# Tuning an antibody Fv against a Myxococcota glyoxalase family protein

The starting design was an antibody Fv that could not be placed reliably anywhere on its target, a glyoxalase family protein from Myxococcota. All structures and binding effects here were predicted by computer, not measured.

Target: MSKSKSVITWFEIPCADLDRAARFYEAMTGTKLRRMEFVGVPHAMLASSEDVDVGGALVADPNNAPSGKGTVVYLDARGELDAWLERAQRAGGTIALPKTSIGEIGEIAFVIDTEGNRVGLHTR

Starting design: VH: EVQLLQSGAELVRPGALVKLSCKASGFPDNHVQMHWVKQRPEQGLEWFGWIFQLLGLTIYDPKFQGKASITADTSSNTAYLQLSSLTSEDTAVYYCAGFYYGPNYEAYWGQGTSVTVSS VL: DVLMTQTPLSLPVSLGDQASISCRSSQSLVRSDGENYLEWYLQKPGQSPKLLIYKASNRASGVPDRFSGSGSGTDFTLKISRVEAEDLGVYYCFQSKSDPYTFGGGTKLEIK

Computed backbone of the complex, before any changes:
């Protein structure tokens, strides 16, 4: 599949407890999140497998609270959506939309993370 | 008990417009995809499109764009199929079907609405 | 459009016979999760269609185990190990991998 230009360059998922949030996303994705600080704000970095066109982070910023409303980001489950959902549930997340086929777009799901954010998951 | 109840039979003239309804009851949430399927007399099944209200997404078979309009009303849990510029080729039974695409698929079909276009 | 070709168009049987219905798609029905997005429906006379099999081989709730689905990619088969009178009707395969979704032409299972 050819590489496409993204309309976003970075995303952030707010958290109240960075350690708790990082445990959830590490469990769900099966990856380790590297810790960093930007201008005194703790981050846990979400990274793609090899080619990082768009990255993001869990961010513990008191001015940006977790929410089940607003913008929804979709994380790429890379063909492993069933496994991600199973691990998310075991890690304390809630399945807000089970794996759902939407034609050629692929499969999606929604989870509520341990912070209360509603996050999309997608695979083609 | 999950049910899809479709509106009653229609006898209409060529060139008319008809709006068919499909009322959902007993569904626990709005995660169902609602499909519309046409069956002409003594013929097979033909898919028109679906609506997924949770995402506000509607997908059509391109052959029926312009002929068919698929909508839904969240407050009444009712999906609609509007057919325009009716011809004798639109004489058919029209089914709505609700699908859940979870770990185990669930499919619920309405009883069908007969539309007869006669001159 | 994905063309779905069923054979045979008509399948006369005696009660208790094994029946086998073939469905071929013009494109692979496999997605990145490794699953085949192929369904089987039965429409009994005067009734709405009912789901028998999803993802090529999974029986829907309440479907007797005499029904089995198999195949992958572009070639799929529905088998009925011992036909009963309640199994008579028209069987349709259906792909839900690519827009627009498409049905096969149907196979009528009827008494000899």
């Amino acid at each position: 599949m050819s590489k496409s230009k993204s309309v976003i360059t970075w995303f952030e998922i707010p958290c109240a407890d960075l350690d708790r949030a990082a445990r959830f996303y590490e469990a769900m994705t099966g990856t380790k999140l590297r810790r960093m600080e930007f201008v005194g704000v703790p981050h846990a970095m979400l990274a793609s497998s090899e080619d990082v066109d768009v990255g993001g982070a869990l961010v513990a910023d008191p001015n940006n609270a977790p929410s089940g409303k607003g913008t929804v980001v979709y994380l790429d489950a890379r063909g492993e959506l069933d496994a991600w959902l199973e691990r998310a549930q075991r890690a304390g997340g809630t399945i807000a939309l089970p794996k759902t086929s939407i034609g050629e777009i692929g499969e999606i799901a929604f989870v509520i993370d341990t912070e209360g954010n509603r996050v999309g998951l997608h695979t083609r | 008990e999950v049910q899809l109840l479709q509106s009653g039979a229609e006898l209409v003239r060529p060139g008319a417009l008809v709006k068919l309804s499909c009322k959902a009851s007993g569904f626990p949430d709005n995660h169902v995809q609602m499909h519309w399927v046409k069956q002409r007399p003594e013929q097979g099944l033909e898919w028109f499109g679906w609506i997924f209200q949770l995402l506000g997404l509607t997908i059509y078979d391109p052959k029926f764009q312009g002929k068919a309009s698929i909508t839904a009303d969240t407050s009444s849990n009712t999906a609609y199929l509007q057919l325009s510029s009716l011809t004798s080729e639109d004489t058919a039974v029209y089914y709505c079907a609700g699908f859940y695409y979870g770990p185990n698929y669930e499919a619920y079909w309405g009883q069908g609405t007969s539309v007869t276009v006669s001159s | 459009d994905v063309l779905m070709t069923q054979t045979p168009l008509s399948l006369p049987v005696s009660l208790g016979d094994q029946a086998s219905i073939s469905c071929r798609s013009s494109q692979s029905l496999v997605r990145s999760d490794g699953e085949n997005y192929l369904e089987w429906y039965l429409q009994k006379p005067g009734q709405s269609p009912k789901l028998l099999i999803y993802k090529a081989s999974n029986r829907a709730s309440g479907v007797p185990d005499r029904f089995s689905g198999s195949g992958s990619g572009t070639d799929f088969t529905l088998k009925i190990s011992r036909v009963e009178a309640e199994d008579l009707g028209v069987y349709y395969c259906f792909q839900s991998k690519s827009d627009p979704y498409t049905f096969g032409g149907g196979t009528k299972l009827e008494i000899k």

Numbering runs sequentially along each chain. Residues labelled heavy or light belong to the antibody, and unlabelled ones to the target.

## CDR-H2 and the light-chain loops

The first variant was heavy F52->T/light S98->T, in CDR-H2 and CDR-L3, where neither original residue had an assignable partner. With these replacements introduced, predicted affinity fell. The pose remained uncertain, so contacts could not explain the drop.

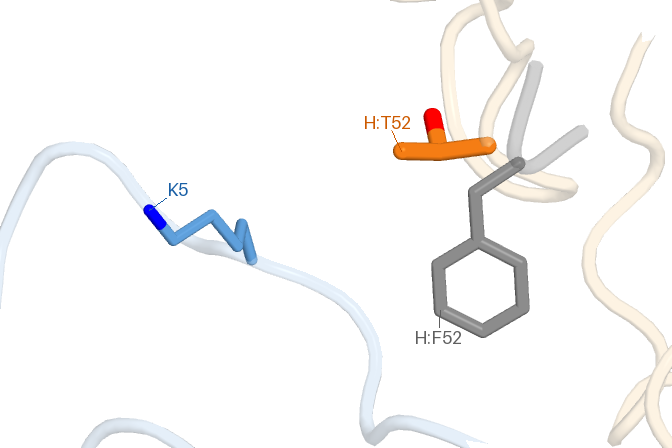
Heavy F52->T near K5, with the old binder laid onto the new pose, the old side chain gray, the new one orange and target residues blue. These views use one predicted model apiece and draw its polar contacts as dashes; the description keeps to bonds found in a majority of the models.

Heavy L55->R/light Y37->V changed CDR-H2 and CDR-L1, again at residues without known partners. For this binder, modelled association was disfavored relative to the starting design. No dependable pose emerged to show why.

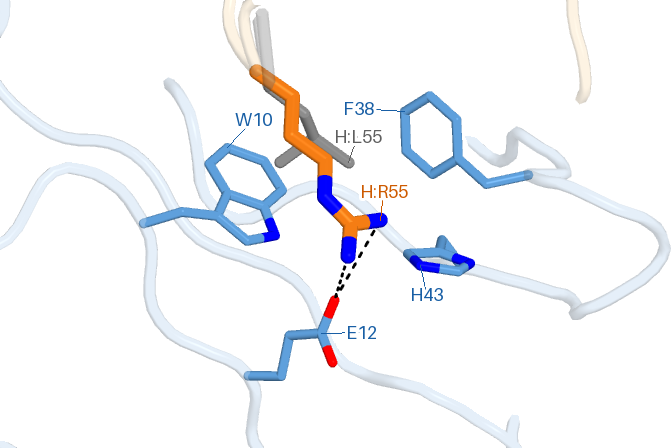
Heavy L55->R with W10, E12, F38 and H43, the old binder laid onto the new pose.

Heavy L55->I/light K97->R made conservative replacements in CDR-H2 and CDR-L3, still with no contacts to go on. This variant's affinity was estimated to be far higher than the starting design's, and it became the current lead.

A defined pose appeared, with heavy I55 nestled against I102, I108 and F110, while light R97 only grazed G103 and E104. Branched, nonpolar isoleucine plausibly suited this hydrophobic strand surface, although the two replacements were not separated.

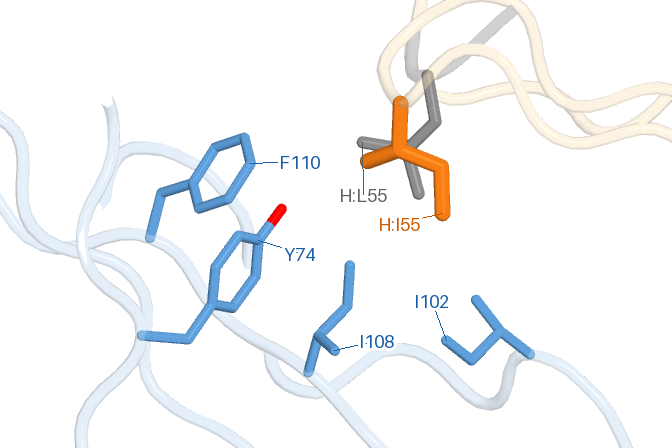
Heavy L55->I with Y74, I102, I108 and F110.

## CDR-H3 and the light chain around G103 and E104

Heavy Y101->N/light S98->R replaced a CDR-H3 tyrosine that lay against S101, hydrogen-bonding backbone to backbone, and a serine that brushed E104. Predicted binding held steady, and the current lead stayed.

Light R98 formed a salt bridge with E104, and light D99 settled against G103. However, heavy N101 only skimmed P98, K99 and T100, and light R31 lost its salt bridge to E107. The gains and losses may have cancelled.

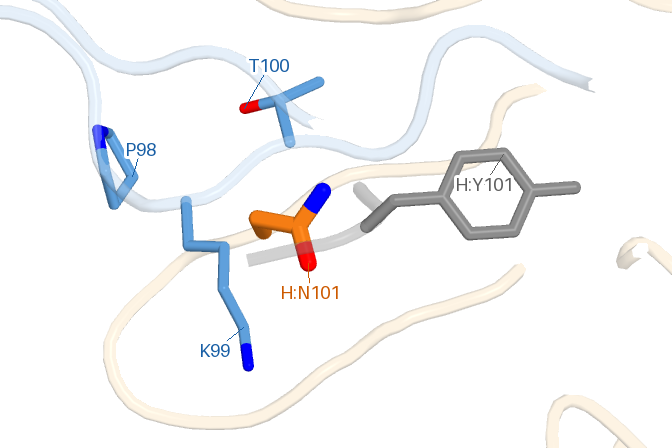
Heavy Y101->N with P98, K99 and T100, the old binder laid onto the new pose.

Next came light R31->H/light D99->Y. Light R31, in CDR-L1, had hydrogen-bonded to S101 and the G103 backbone and paired with E107. Light D99, in CDR-L3, had bonded to E104 through its backbone, despite their shared negative charge. The model estimated that the pair greatly diminished binding, and it was dropped.

The pose became unreliable. Histidine lacks arginine's reach and dependable charge, and tyrosine may have crowded the E104 loop, but either could have been responsible.

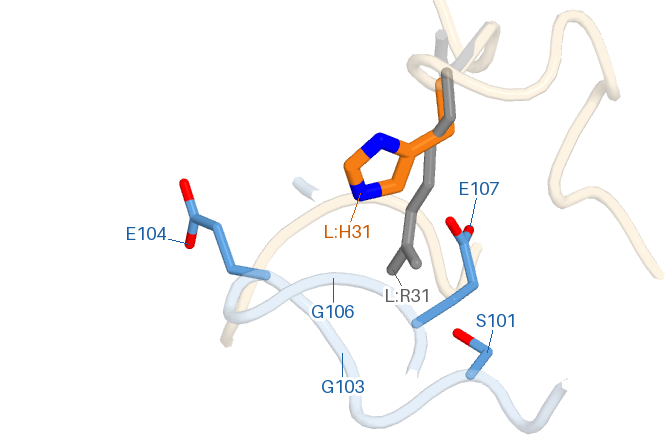
Light R31->H with S101, G103, E104, G106 and E107, the variant laid onto the earlier pose.

Light R97->K/light Y101->V restored the original lysine at a marginal contact and replaced a tyrosine that rested on G103 and hydrogen-bonded to its backbone. Under these replacements, the interface was predicted to become much weaker, so neither was kept.

Again no pose could be trusted. Glycine leaves its backbone exposed to an approaching ring and hydroxyl, and valine offers neither. That was a plausible cause, though the pose had first appeared when light R97 came in, so its reversal may also have mattered.

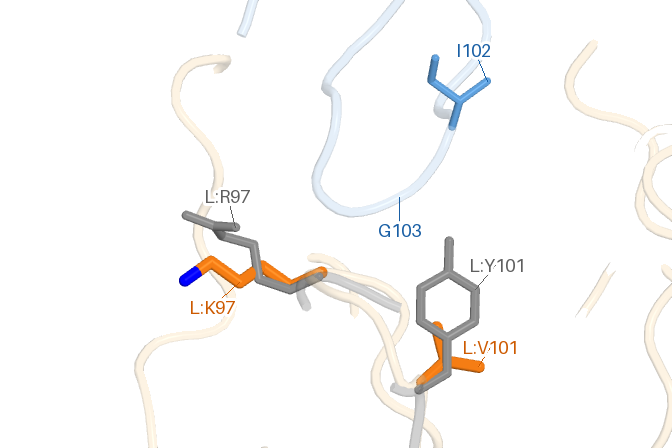
Light Y101->V/light R97->K with I102 and G103, the variant laid onto the earlier pose.

Heavy G102->T/light Y37->H/light S98->R altered a CDR-H3 glycine that grazed K99, a tyrosine hydrogen-bonded to E107, and the serine beside E104. With all three introduced, predicted affinity rose, and this became the current lead.

Light R98 again bridged to E104, while heavy T102 made only glancing contact with P98, as did light H37 with S101 and E107. Light E35 gained a salt bridge to K99 but approached the acidic D82, and light R31 gained contact with G106 while losing its E107 bridge. Pairing with E104 while retaining heavy Y101 may have helped, though no replacement was isolated.

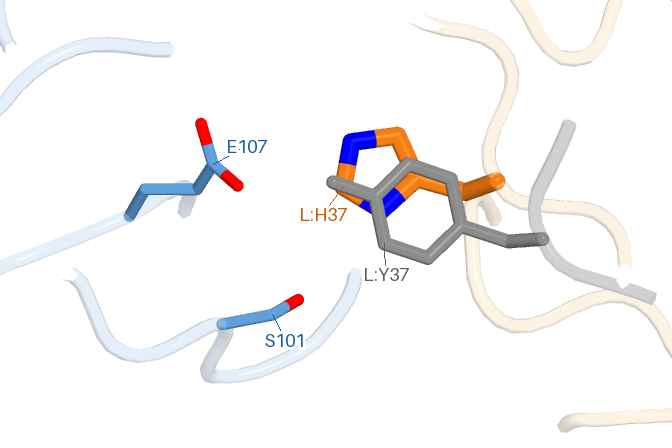
Light Y37->H with S101 and E107.

Light R31->S/light H37->Y shortened the arginine that bonded to the G103 backbone and lay against G106, E107 and R124, and returned tyrosine in place of the loosely engaged histidine. For this binder, modelled association was on par with the current lead, which was retained.

Both new residues hydrogen-bonded to E107, light Y37 also leaned on S101, and light R97 gained a backbone bond with E104. Light E35 lost its K99 bridge, but some acid-to-acid crowding eased. Light R31 thus seemed replaceable when other groups supplied hydrogen bonds.

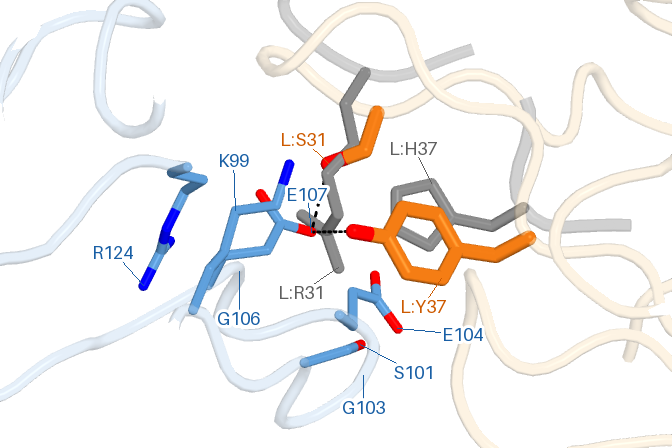
Light R31->S/light H37->Y with K99, S101, G103, E104, G106, E107 and R124.

## CDR-H2 and the charged patches

Heavy L57->M/light R98->D replaced a CDR-H2 leucine resting on I105 and reversed the charge paired with E104. This variant's affinity was estimated to be far lower than the current lead's, and it was discarded.

It had no reliable pose. Turning an attraction to E104 into a repulsion was the likeliest explanation, although the more flexible methionine could have contributed.

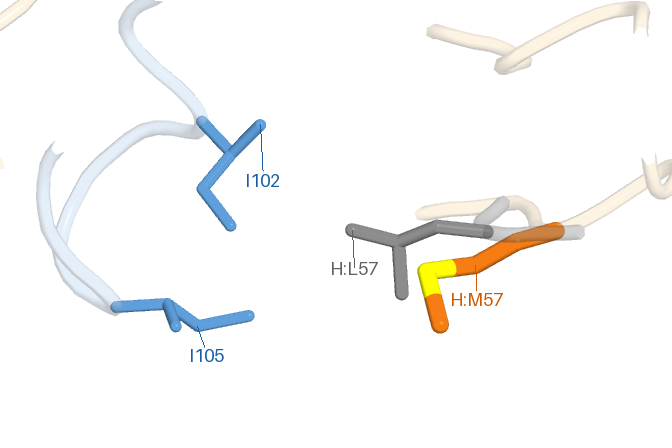
Heavy L57->M with I102 and I105, the variant laid onto the earlier pose.

Heavy L54->V/light D33->S trimmed a leucine touching L97 and F110, and neutralized a CDR-L1 aspartate that bridged to K99 but sat near D82 and E107. Predicted binding improved, making this the current lead.

Heavy V54 kept the same hydrophobic partners, and light S33 just brushed G79 and E107. Light R31 regained its bond to S101, while heavy F52 lost contact with I102. Relieving repulsion probably outweighed the lost salt bridge, since light E35 still paired with K99, but the valine may have shared the credit.

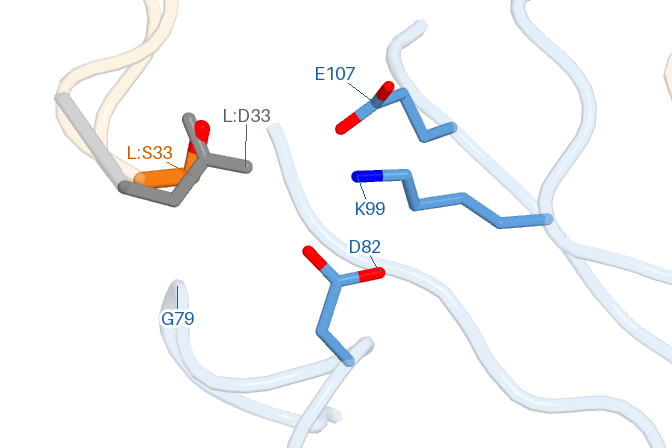
Light D33->S with G79, D82, K99 and E107.

Heavy Y101->R/light E35->D changed the tyrosine lying across T100 and S101 and shortened the glutamate that bridged to K99 near D82 and E107. The model estimated that this diminished binding, so the current lead stood.

Light D35 kept the bridge and cleared D82, though not E107. Heavy R101 retained T100 but lost S101. That loss may have hurt, despite new contacts from heavy F52 to I102 and light R97 to the E104 backbone.

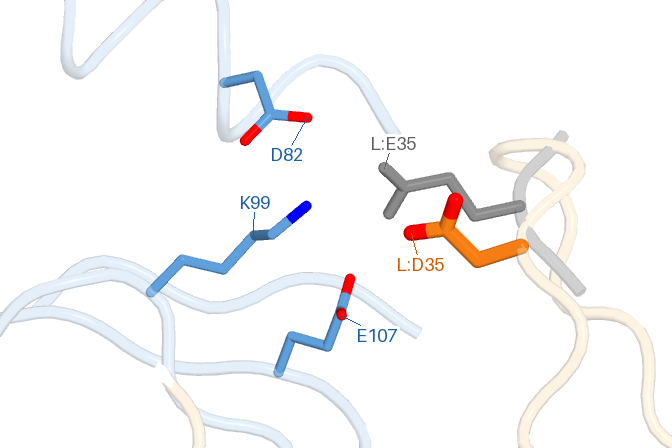
Light E35->D with D82, K99 and E107.

## The heavy-chain rim and CDR-L1

Heavy H31->I/heavy T102->N replaced a CDR-H1 histidine against L97 and the threonine skimming P98. Under this pair, the interface was predicted to become weaker, and it was set aside.

Heavy I31 still touched L97, while heavy N102 had no stable partner. Heavy Y101 slid from T100 and S101 to P98 and K99, and light K55 gained a bridge to E107. The tyrosine's displacement may have been the cost.

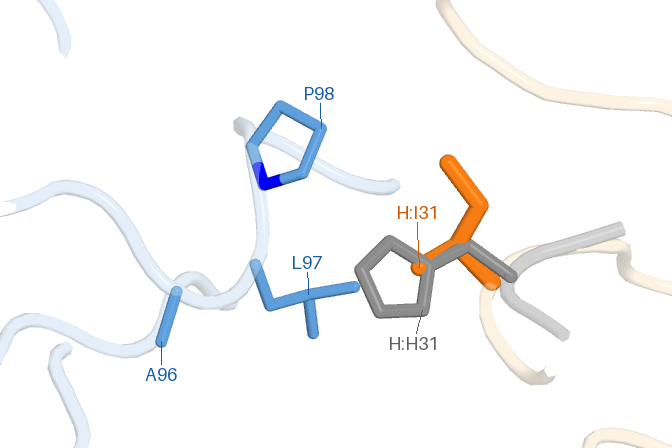
Heavy H31->I with A96, L97 and P98.

Heavy W50->L/light E35->W removed a CDR-H2 tryptophan from I102 and the glutamate from its bridge with K99. With both introduced, predicted affinity fell, leaving the current lead in place.

Heavy L50 no longer held the target, and light W35 lay over K99, S101 and E107 without a charge to pair. Light D99 also lost close contact with E104. Heavy H31, F52 and L57 picked up A96, I102 and I105 respectively, apparently too little to compensate.

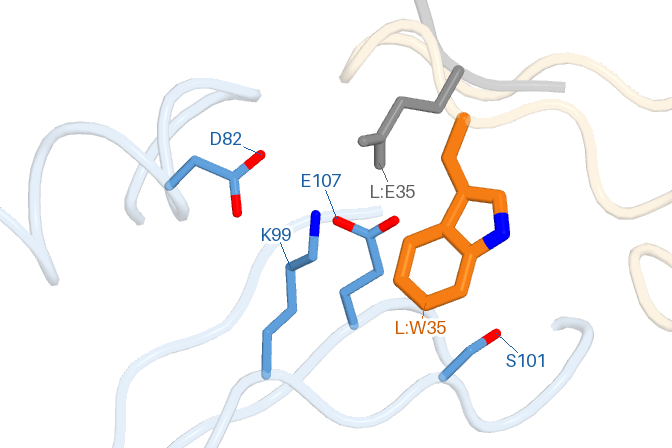
Light E35->W with D82, K99, S101 and E107.

Heavy F52->W/light R31->Q enlarged the ring touching L97 and T100 and replaced the arginine bonded to S101 and the G103 backbone. For this binder, modelled association was disfavored relative to the current lead, and it was not carried forward.

Heavy W52 additionally reached I102 and I108, but heavy V54 lost F110 and heavy I55 lost I102, suggesting that the larger ring displaced its neighbors. Light Q31 bonded to the T123 and R124 backbones instead. The light chain gained a bridge to E107 and rearranged around E104, yet these new contacts did not yield a better prediction.

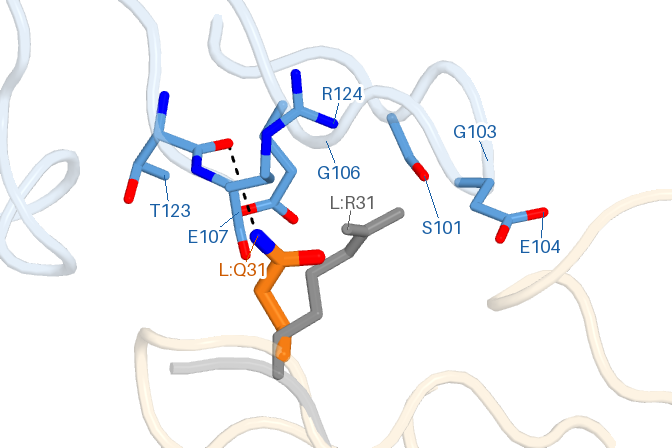
Light R31->Q with S101, G103, E104, G106, E107, T123 and R124.

## What this target wants

The best design overall carried heavy L54->V/L55->I/G102->T and light D33->S/Y37->H/K97->R/S98->R. Its predicted binding was far better than the starting design's, with moderate confidence in the interface.

Final design: VH: EVQLLQSGAELVRPGALVKLSCKASGFPDNHVQMHWVKQRPEQGLEWFGWIFQVIGLTIYDPKFQGKASITADTSSNTAYLQLSSLTSEDTAVYYCAGFYYTPNYEAYWGQGTSVTVSS VL: DVLMTQTPLSLPVSLGDQASISCRSSQSLVRSSGENHLEWYLQKPGQSPKLLIYKASNRASGVPDRFSGSGSGTDFTLKISRVEAEDLGVYYCFQSRRDPYTFGGGTKLEIK

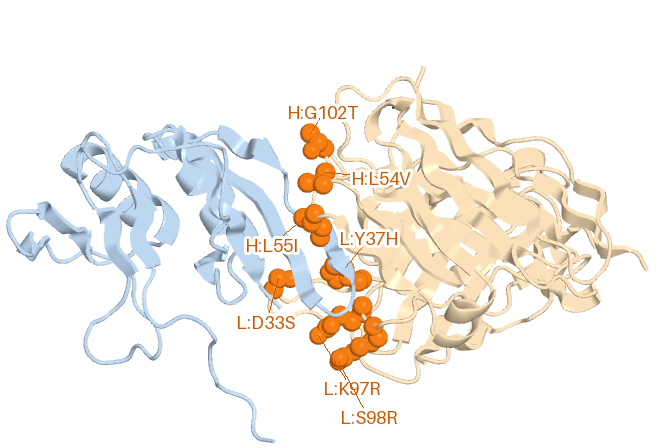
The final complex, with the target pale blue, the binder pale orange and side chains differing from the start as orange spheres.

The predictions favored a hydrophobic CDR-H2 over L97, I102, I108 and F110, with aromatic heavy W50 and F52 beside compact, branched heavy V54 and I55. Heavy H31 flanked L97, heavy Q33 bonded to the S101 backbone, and heavy Y101 covered T100 and S101.

On the light chain, they favored a tyrosine at light 101 against G103, a positive residue at light 98 for E104, and hydrogen bonding to that loop from light D99. Light 31 suited arginine, or serine when paired with light Y37. One acid at light 35 served K99, with neutral light 33 beside it.

They argued against an acid at light 98, clustered acids near D82 and E107, shrinking heavy W50 or light Y101, and extra bulk at heavy 52. Because every variant combined replacements, these preferences remain inferences about individual positions.